Client: A proline, the only one at this site, sits among the leucines and methionines of my target, the DNA-binding protein YbaB from Micromonospora.

The target sequence is: MDNSQELDRALRMSQELQRKAEAFQSRLSEVTGQGSDDSGLVQVSVGLSGGLSDVYVDPRAMRLASQDLADAFKHAHQAATQDMQNRLMEAQREAFGDDLLSGMLDGSRSPDELLGDMRRTTEAGLDASLDEIERLRRRLS

My starting minibinder is: SDDEDDEGLTPEEREEKRRRRRERINKVKVLLREWIEELSKLIDSFEKAGLQEPAQIAKIALLVAKATLQVLSNL

Here is the predicted structure of the unmutated complex.
Amino acid sequence: MDNSQELDRALRMSQELQRKAEAFQSRLSEVTGQGSDDSGLVQVSVGLSGGLSDVYVDPRAMRLASQDLADAFKHAHQAATQDMQNRLMEAQREAFGDDLLSGMLDGSRSPDELLGDMRRTTEAGLDASLDEIERLRRRLS
Amino acid sequence: SDDEDDEGLTPEEREEKRRRRRERINKVKVLLREWIEELSKLIDSFEKAGLQEPAQIAKIALLVAKATLQVLSNL
Repeated sequence: MDNSQELDRALRMSQELQRKAEAFQSRLSEVTGQGSDDSGLVQVSVGLSGGLSDVYVDPRAMRLASQDLADAFKHAHQAATQDMQNRLMEAQREAFGDDLLSGMLDGSRSPDELLGDMRRTTEAGLDASLDEIERLRRRLS
Repeated sequence: SDDEDDEGLTPEEREEKRRRRRERINKVKVLLREWIEELSKLIDSFEKAGLQEPAQIAKIALLVAKATLQVLSNL
């Protein structure tokens, strides 16, 4: 059995995952969502806080009654918020895989199942690493 | 004719679905905060014991948990 090769593979996989997680954290700071009303006259961008980061109002929108313009903003903001949330989910899937959050969000997977899987995955990796260390210590003794 | 296909829920049904989704998100956030605290303690213990490989594994799990918490906090 070549335990050194398995340890090297595990270390390289861990380093790759760490780089992906750090890239994801960096990408989070840049995430924005964009959206518009149905007619495209109001366009907004939203950051992670939910606040407006940019607003464009087409000159034709200034012909709307004030309530219609307000409704256009609400719709544009709702669309931008949904786009921002979709981009967050996409970034998470790209970094960590498809199945971490989607089932919990659609209700097919409970919060306890999600956390249980995360804990089990981590604990299995820790147990494997500790077992390998113990095997190496026995060889050296 | 009125369209009741994929969005055929009443406003009340749609609002209840959104509320239940919010409850699931909030519960995951609580569980994640507890898990993050546990991982932080494990990392400290592993580093003090000189066990760098287990510490690295726990750090990766911590980063994933924190990233997940960040995403859920913005939904």

How do they meet?

Consultant: That proline is target P111. Binder helix 2 lies against it and follows the target helix toward L126, while binder helix 3 runs from target I133 past L17 and F24 to L88. Every structure and every effect on binding discussed here is predicted by computation, not measured. Each variant is compared with the template, meaning the best design so far.

Client: What does V28→I do in binder helix 2?

Consultant: It is inferior by the score. Valine rests against target M104, P111 and L114, whereas isoleucine keeps M104 and P111 but loses L114. Both are hydrophobic and branch close to the backbone, so the difference probably lies in how their shapes fit.

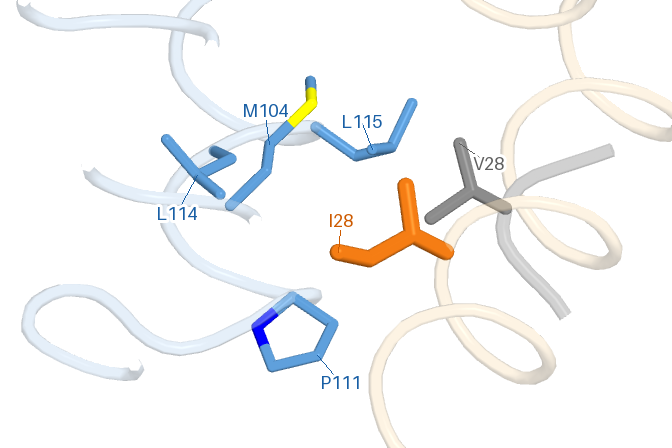
Binder V28→I beside target M104, P111, L114 and L115, with the old side chain gray, the new one orange and target residues blue. In every panel, a dashed line is a polar contact in that particular model; the discussion ignores those that don't recur across predictions.

Client: And A67→W, in binder helix 3?

Consultant: By the model, it is about as likely to bind, so the template stays. Alanine touches target F24, and tryptophan spreads to A21, Q25 and L28 as well. There seems to be room for a large ring, but wider contact alone brings no advantage.

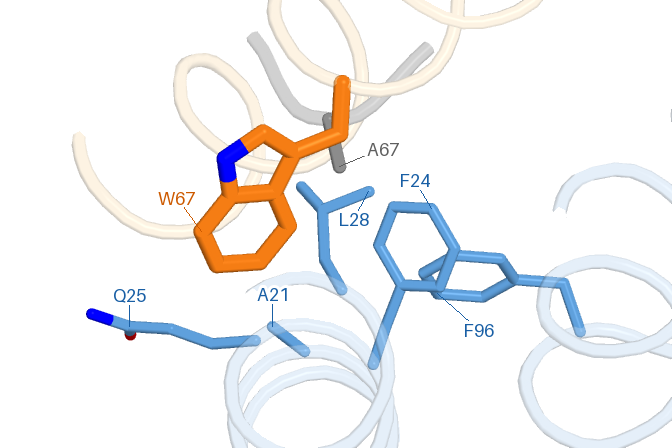
Binder A67→W with target A21, F24, Q25, L28 and F96.

Client: Suppose binder helix 2 takes R21→W and L39→I together.

Consultant: That variant is far less likely to bind, by the model. Originally the arginine only grazes target L105, and the leucine target T122. With both mutations the binder has no reliable placement. Such light contacts don't explain the drop, and neither mutation can be singled out.

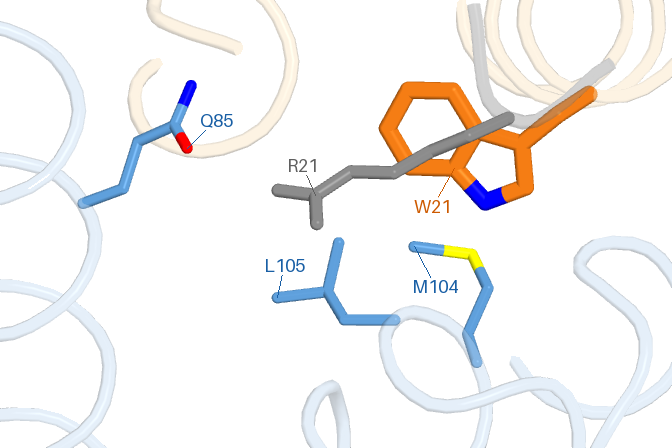
Binder R21→W near target Q85, M104 and L105.

Client: How about W35→Y in binder helix 2 with Q56→N in helix 3?

Consultant: The pair is level with the template by the score and isn't kept. Tryptophan lies against target L115, R119 and T122. Tyrosine still covers L115 and R119 and hydrogen-bonds to T122, suggesting that either aromatic ring can serve. The shorter asparagine gives up glutamine's hydrogen bond to target Q18, so a gain and a loss could also be cancelling.

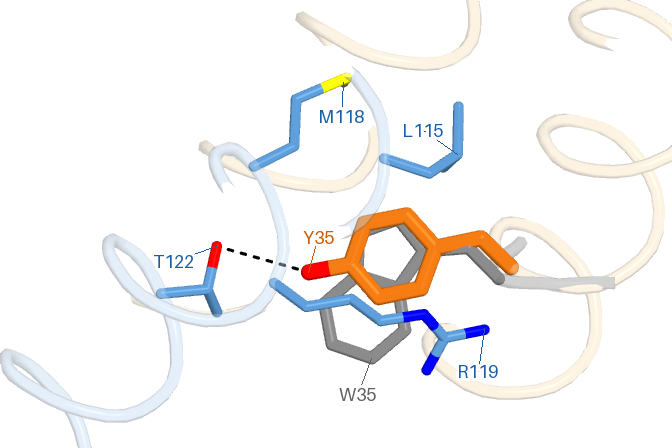
Binder W35→Y with target L115, M118, R119 and T122.

Client: What about P54→A, early in binder helix 3?

Consultant: The model finds it neither more nor less likely to bind, and proline stays. The proline ring sits against target L130 and I133, while alanine instead makes a backbone hydrogen bond to target S129. The exchange appears roughly even.

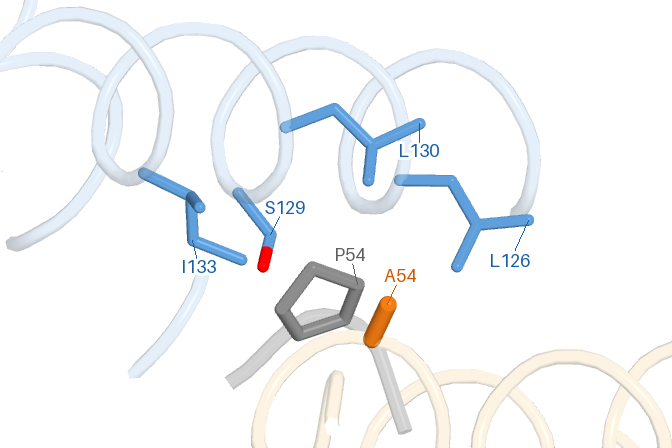
Binder P54→A beside target L126, S129, L130 and I133.

Client: What happens with K66→L and L72→M, both in binder helix 3?

Consultant: By the score, the result is far inferior. The lysine has no lasting target contact, while binder L72 nestles against target L101 and M104. The variant can't be placed with confidence, so there are no new contacts to read, and either mutation or both could be responsible.

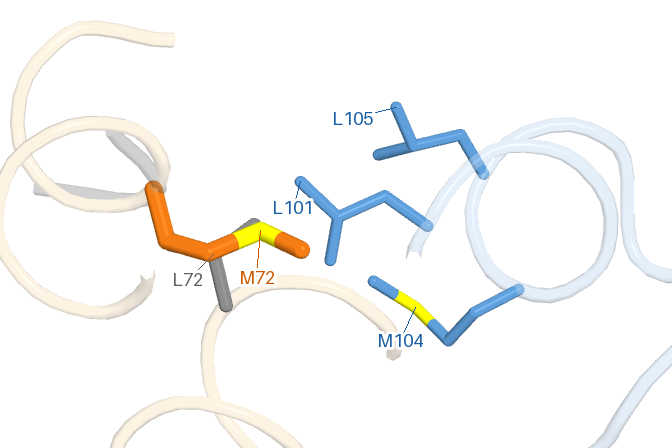
Binder L72→M, overlaid on the template's pose, with target L101, M104 and L105.

Client: At the binder's C-terminus, what do N74→S and L75→A do?

Consultant: They make it much less likely to bind, by the model. In the template, the asparagine ending helix 3 meets target L48, and the leucine beyond it meets target Q85 and L105. No dependable arrangement emerges for the variant. Shortening both side chains may remove an anchor, though their shares can't be separated.

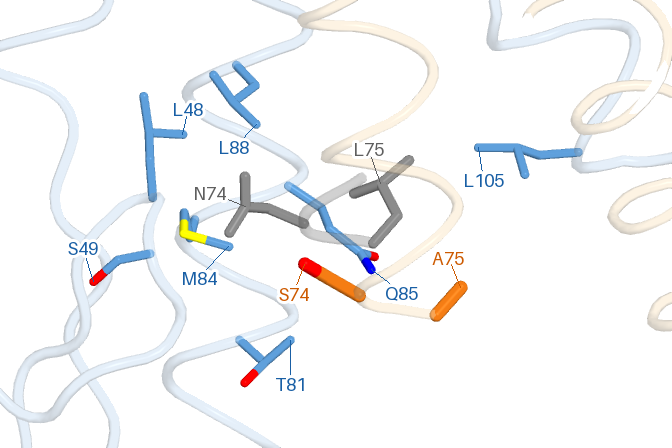
Binder N74→S and L75→A among target L48, M84, Q85, L88 and L105.

Client: And A65→H, midway along binder helix 3?

Consultant: It is far inferior by the score. Alanine just brushes target M118, and with histidine the binder finds no convincing position. My inference is that the space here is too tight for a bulky, partly polar ring.

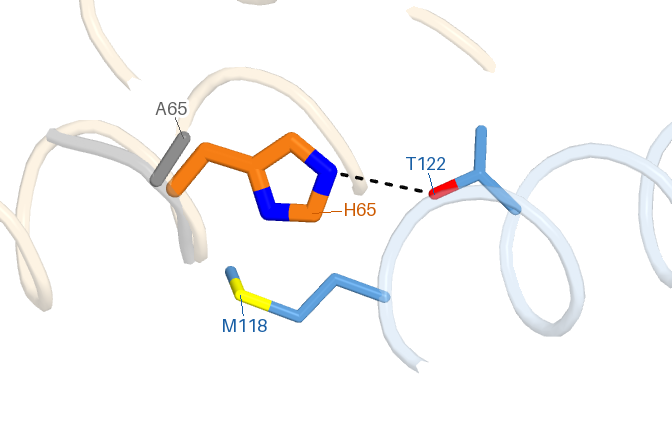
Binder A65→H near target M118 and T122.

Client: How does L31→S fare in binder helix 2?

Consultant: By the model, this variant is far less likely to bind. Leucine covers target P111, D112 and L115, but serine hardly reaches L115. Elsewhere, binder L72 loses target M104, while binder E53 gains a hydrogen bond to target S129. That bond seemingly can't make up for the lost nonpolar packing.

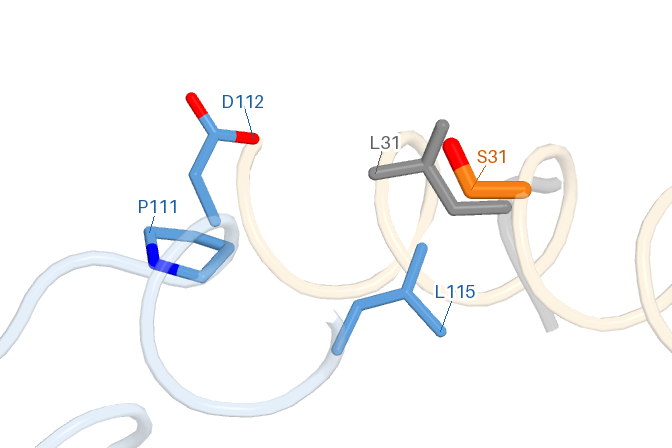
Binder L31→S with target P111, D112 and L115.

Client: What if that position takes L31→W, along with K66→Y in binder helix 3?

Consultant: The combination is greatly inferior by the score. The leucine's fit against target P111, D112 and L115 gives way to a complex too uncertain to interpret. Tryptophan may be too bulky, but the lysine changes too, so the cause remains open.

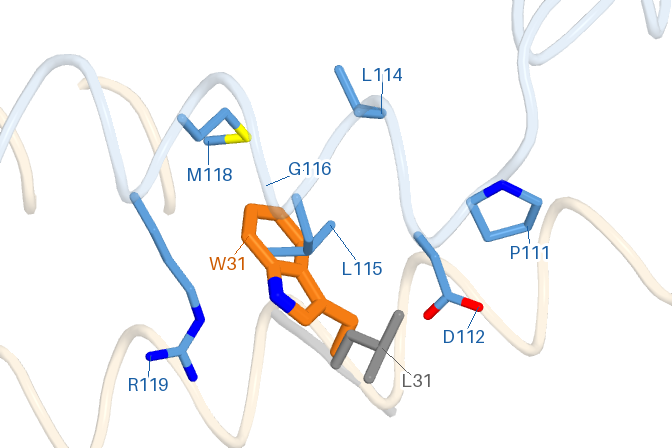
Binder L31→W, overlaid on the template's pose, near target P111, D112, L115 and R119.

Client: And binder K66→F by itself?

Consultant: It is far less likely to bind, by the model. Lysine holds no steady contact with the target, yet phenylalanine leaves the binder without a trustworthy placement, so contacts don't explain this. Leucine and tyrosine here also came with large drops. Perhaps the charge helps define which face of the helix points toward water.

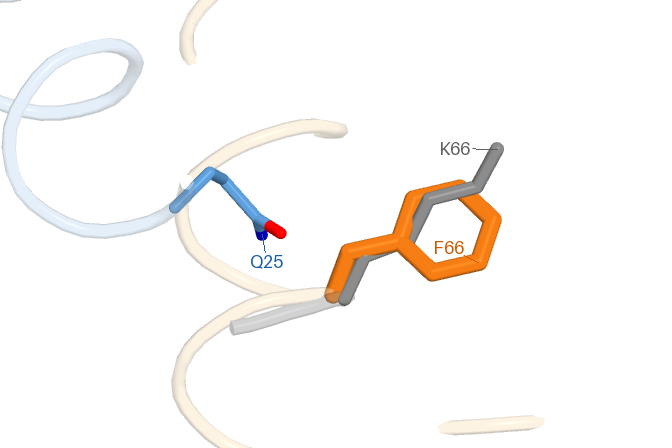
Binder K66→F, overlaid on the template's pose, with target Q25.

Client: What does N74→H do at the end of binder helix 3?

Consultant: It is superior by the score and becomes the template. Asparagine touches target L48. Histidine keeps that contact, adds target L88 and makes a backbone hydrogen bond to target Q85. Its flat ring plausibly offers the leucines more surface while remaining polar enough for the edge of the interface.

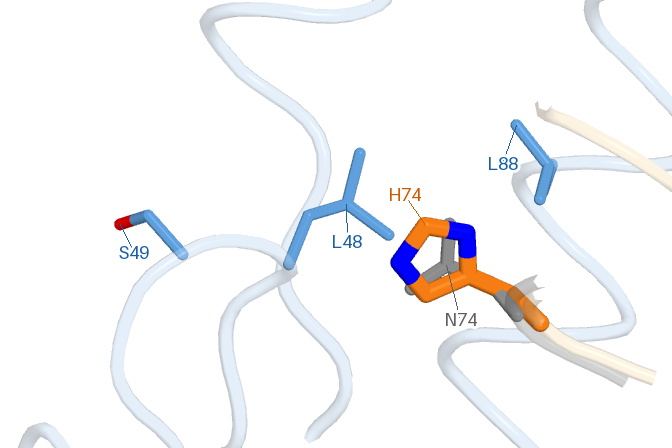
Binder N74→H beside target L48, S49 and L88.

Client: How about K27→R in binder helix 2?

Consultant: The score is essentially unchanged, so lysine stays. In this template it leans on target P111. Arginine does the same and adds a salt bridge to target D112. Lysine makes that bridge in the starting design, so the two positive side chains may be largely interchangeable.

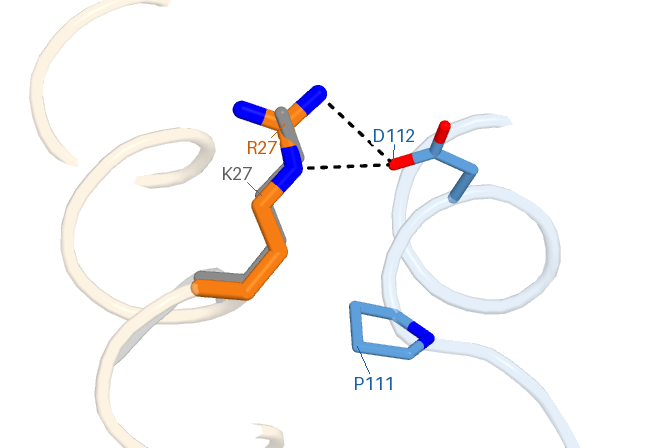
Binder K27→R with target P111 and D112.

Client: Suppose binder helix 3 takes A61→Q and A67→L.

Consultant: The model makes that variant more likely to bind, and both mutations join H74 in the template. Glutamine keeps alanine's contact with target T122 and adds a hydrogen bond to it. At binder position 67, alanine's contacts with target F24 and F96 become leucine's with A21, F24 and Q25. Binder I57 also reaches target L11. A polar partner for threonine and fuller packing could each help, but neither is isolated, and tryptophan's extra reach at 67 brought no gain.

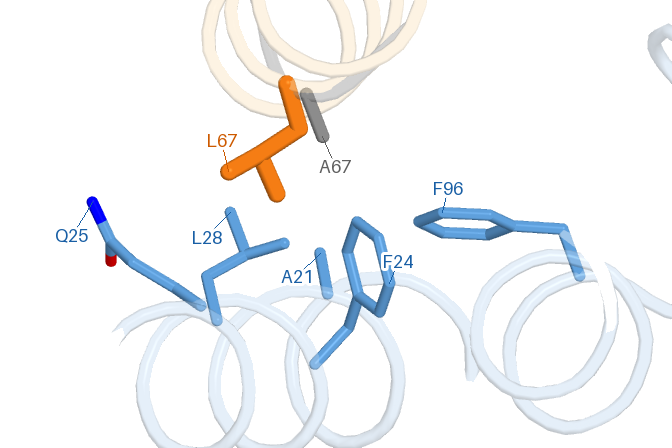
Binder A67→L among target A21, F24, Q25, L28 and F96.

Client: What about F46→V, late in binder helix 2?

Consultant: By the score it is inferior. Phenylalanine spans target L126 and L130, whereas valine makes no consistent contact. Valine is hydrophobic too, but it is probably too short to reach those leucines.

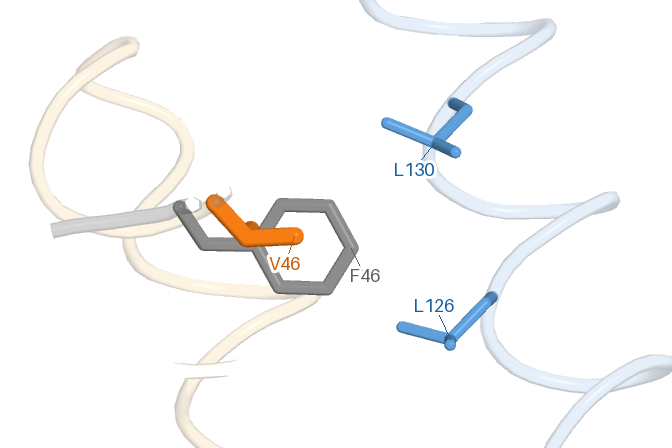
Binder F46→V with target L126 and L130.

Client: And L42→F in binder helix 2 with I57→E in helix 3?

Consultant: This pair is much less likely to bind, by the model. The leucine skims target L126, and phenylalanine loses even that. Isoleucine lies against target L11, G125 and L126; glutamate retains G125 and L126 but trades L11 for a hydrogen bond to target S14. Binder R24 also loses target P111, and binder F46 loses target L130. Burying a charge in nonpolar surroundings is a plausible cost, though the phenylalanine may contribute.

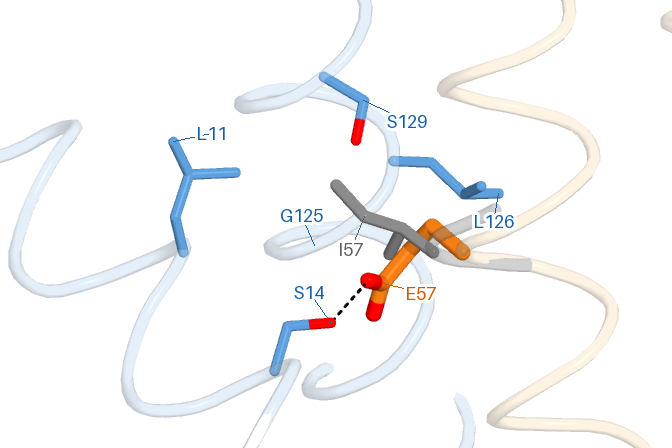
Binder I57→E among target L11, S14, G125, L126 and S129.

Client: What does V28→F do in binder helix 2?

Consultant: That variant is superior by the score and takes over as the template. Phenylalanine keeps valine's contacts with target M104, P111 and L114 and extends to L101, L115 and M118. Binder E53 picks up target L11, while binder L32 loses target L115. The ring appears to fill a broad hydrophobic hollow that valine and isoleucine only partly occupy.

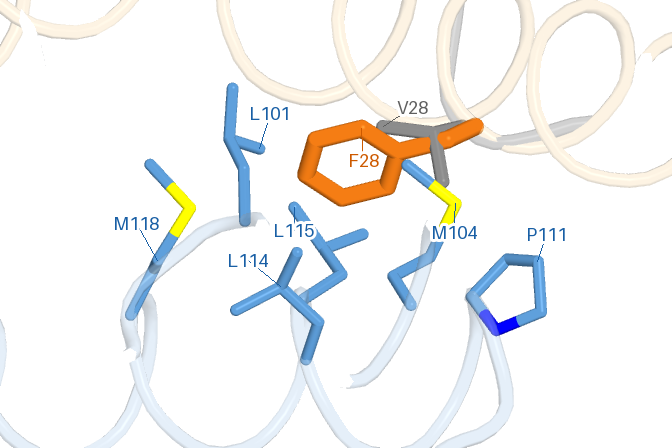
Binder V28→F with target L101, M104, P111, L114, L115 and M118.

Client: How do I25→W and W35→D fare in the same binder helix?

Consultant: Together they are far inferior by the score. At binder position 25, tryptophan keeps isoleucine's contact with target L105 and adds M104. At 35, aspartate still touches target L115 and forms a salt bridge with R119, but the ring's packing against R119 and T122 is gone. Binder E53, P54 and T68 also lose target L11, L130 and L101, respectively. Since the variant with tyrosine at 35 held level, losing the aromatic ring is a reasonable suspect, though it isn't isolated.

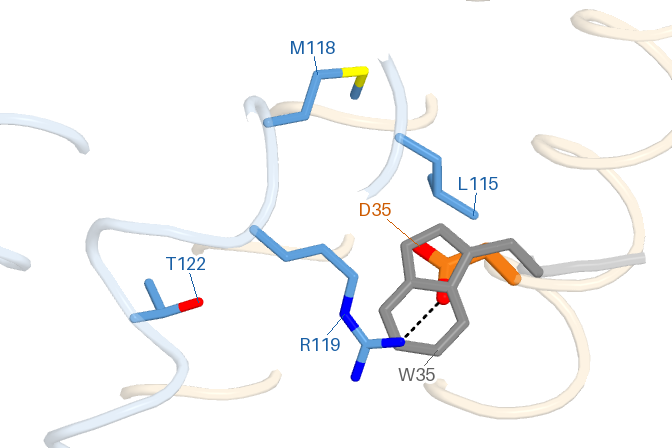
Binder W35→D beside target L115, M118, R119 and T122.

Client: Which design comes out best overall?

Consultant: The one carrying V28→F, A61→Q, A67→L and N74→H. By the model it is far more likely to bind than the starting design, and its interface is predicted with confidence.

Its sequence is: SDDEDDEGLTPEEREEKRRRRRERINKFKVLLREWIEELSKLIDSFEKAGLQEPAQIAKIQLLVAKLTLQVLSHL

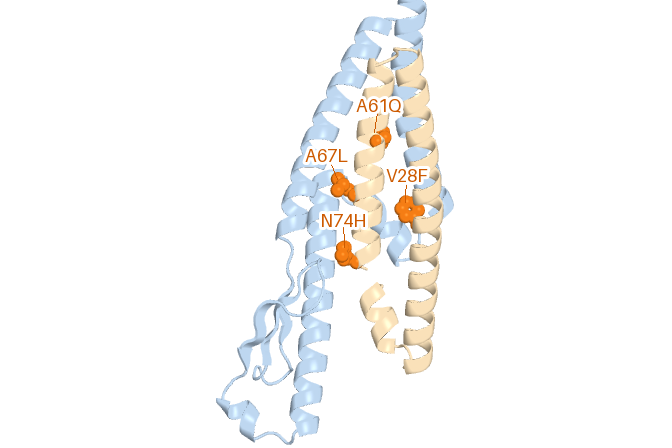
The whole final complex, with the target pale blue, the binder pale orange and the side chains that differ from the start as orange spheres.

Client: So what does this target want from a binder?

Consultant: The predictions favor a long hydrophobic face with well-placed polar partners. On binder helix 2, that means phenylalanine at 28 for the hollow beside target P111, leucine at 31, an aromatic ring at 35, and phenylalanine's reach at 46. Binder R24 hydrogen-bonds to the target backbone, while binder K27 and E38 pair with target D112 and R119.

On binder helix 3, they favor nonpolar I57, glutamine at 61 facing target T122 together with leucine at 67 facing target F24, and histidine at 74 against target L48 and L88, with binder L75 retained just beyond.

Within the binder, they argue against isoleucine at 28, serine at 31, valine at 46, histidine in place of the small A65, and a hydrophobic replacement for K66, even though that lysine has no steady target partner. With less certainty, because the mutations come in pairs, they also disfavor acidic side chains at 35 or 57 and smaller ones at 74 and 75.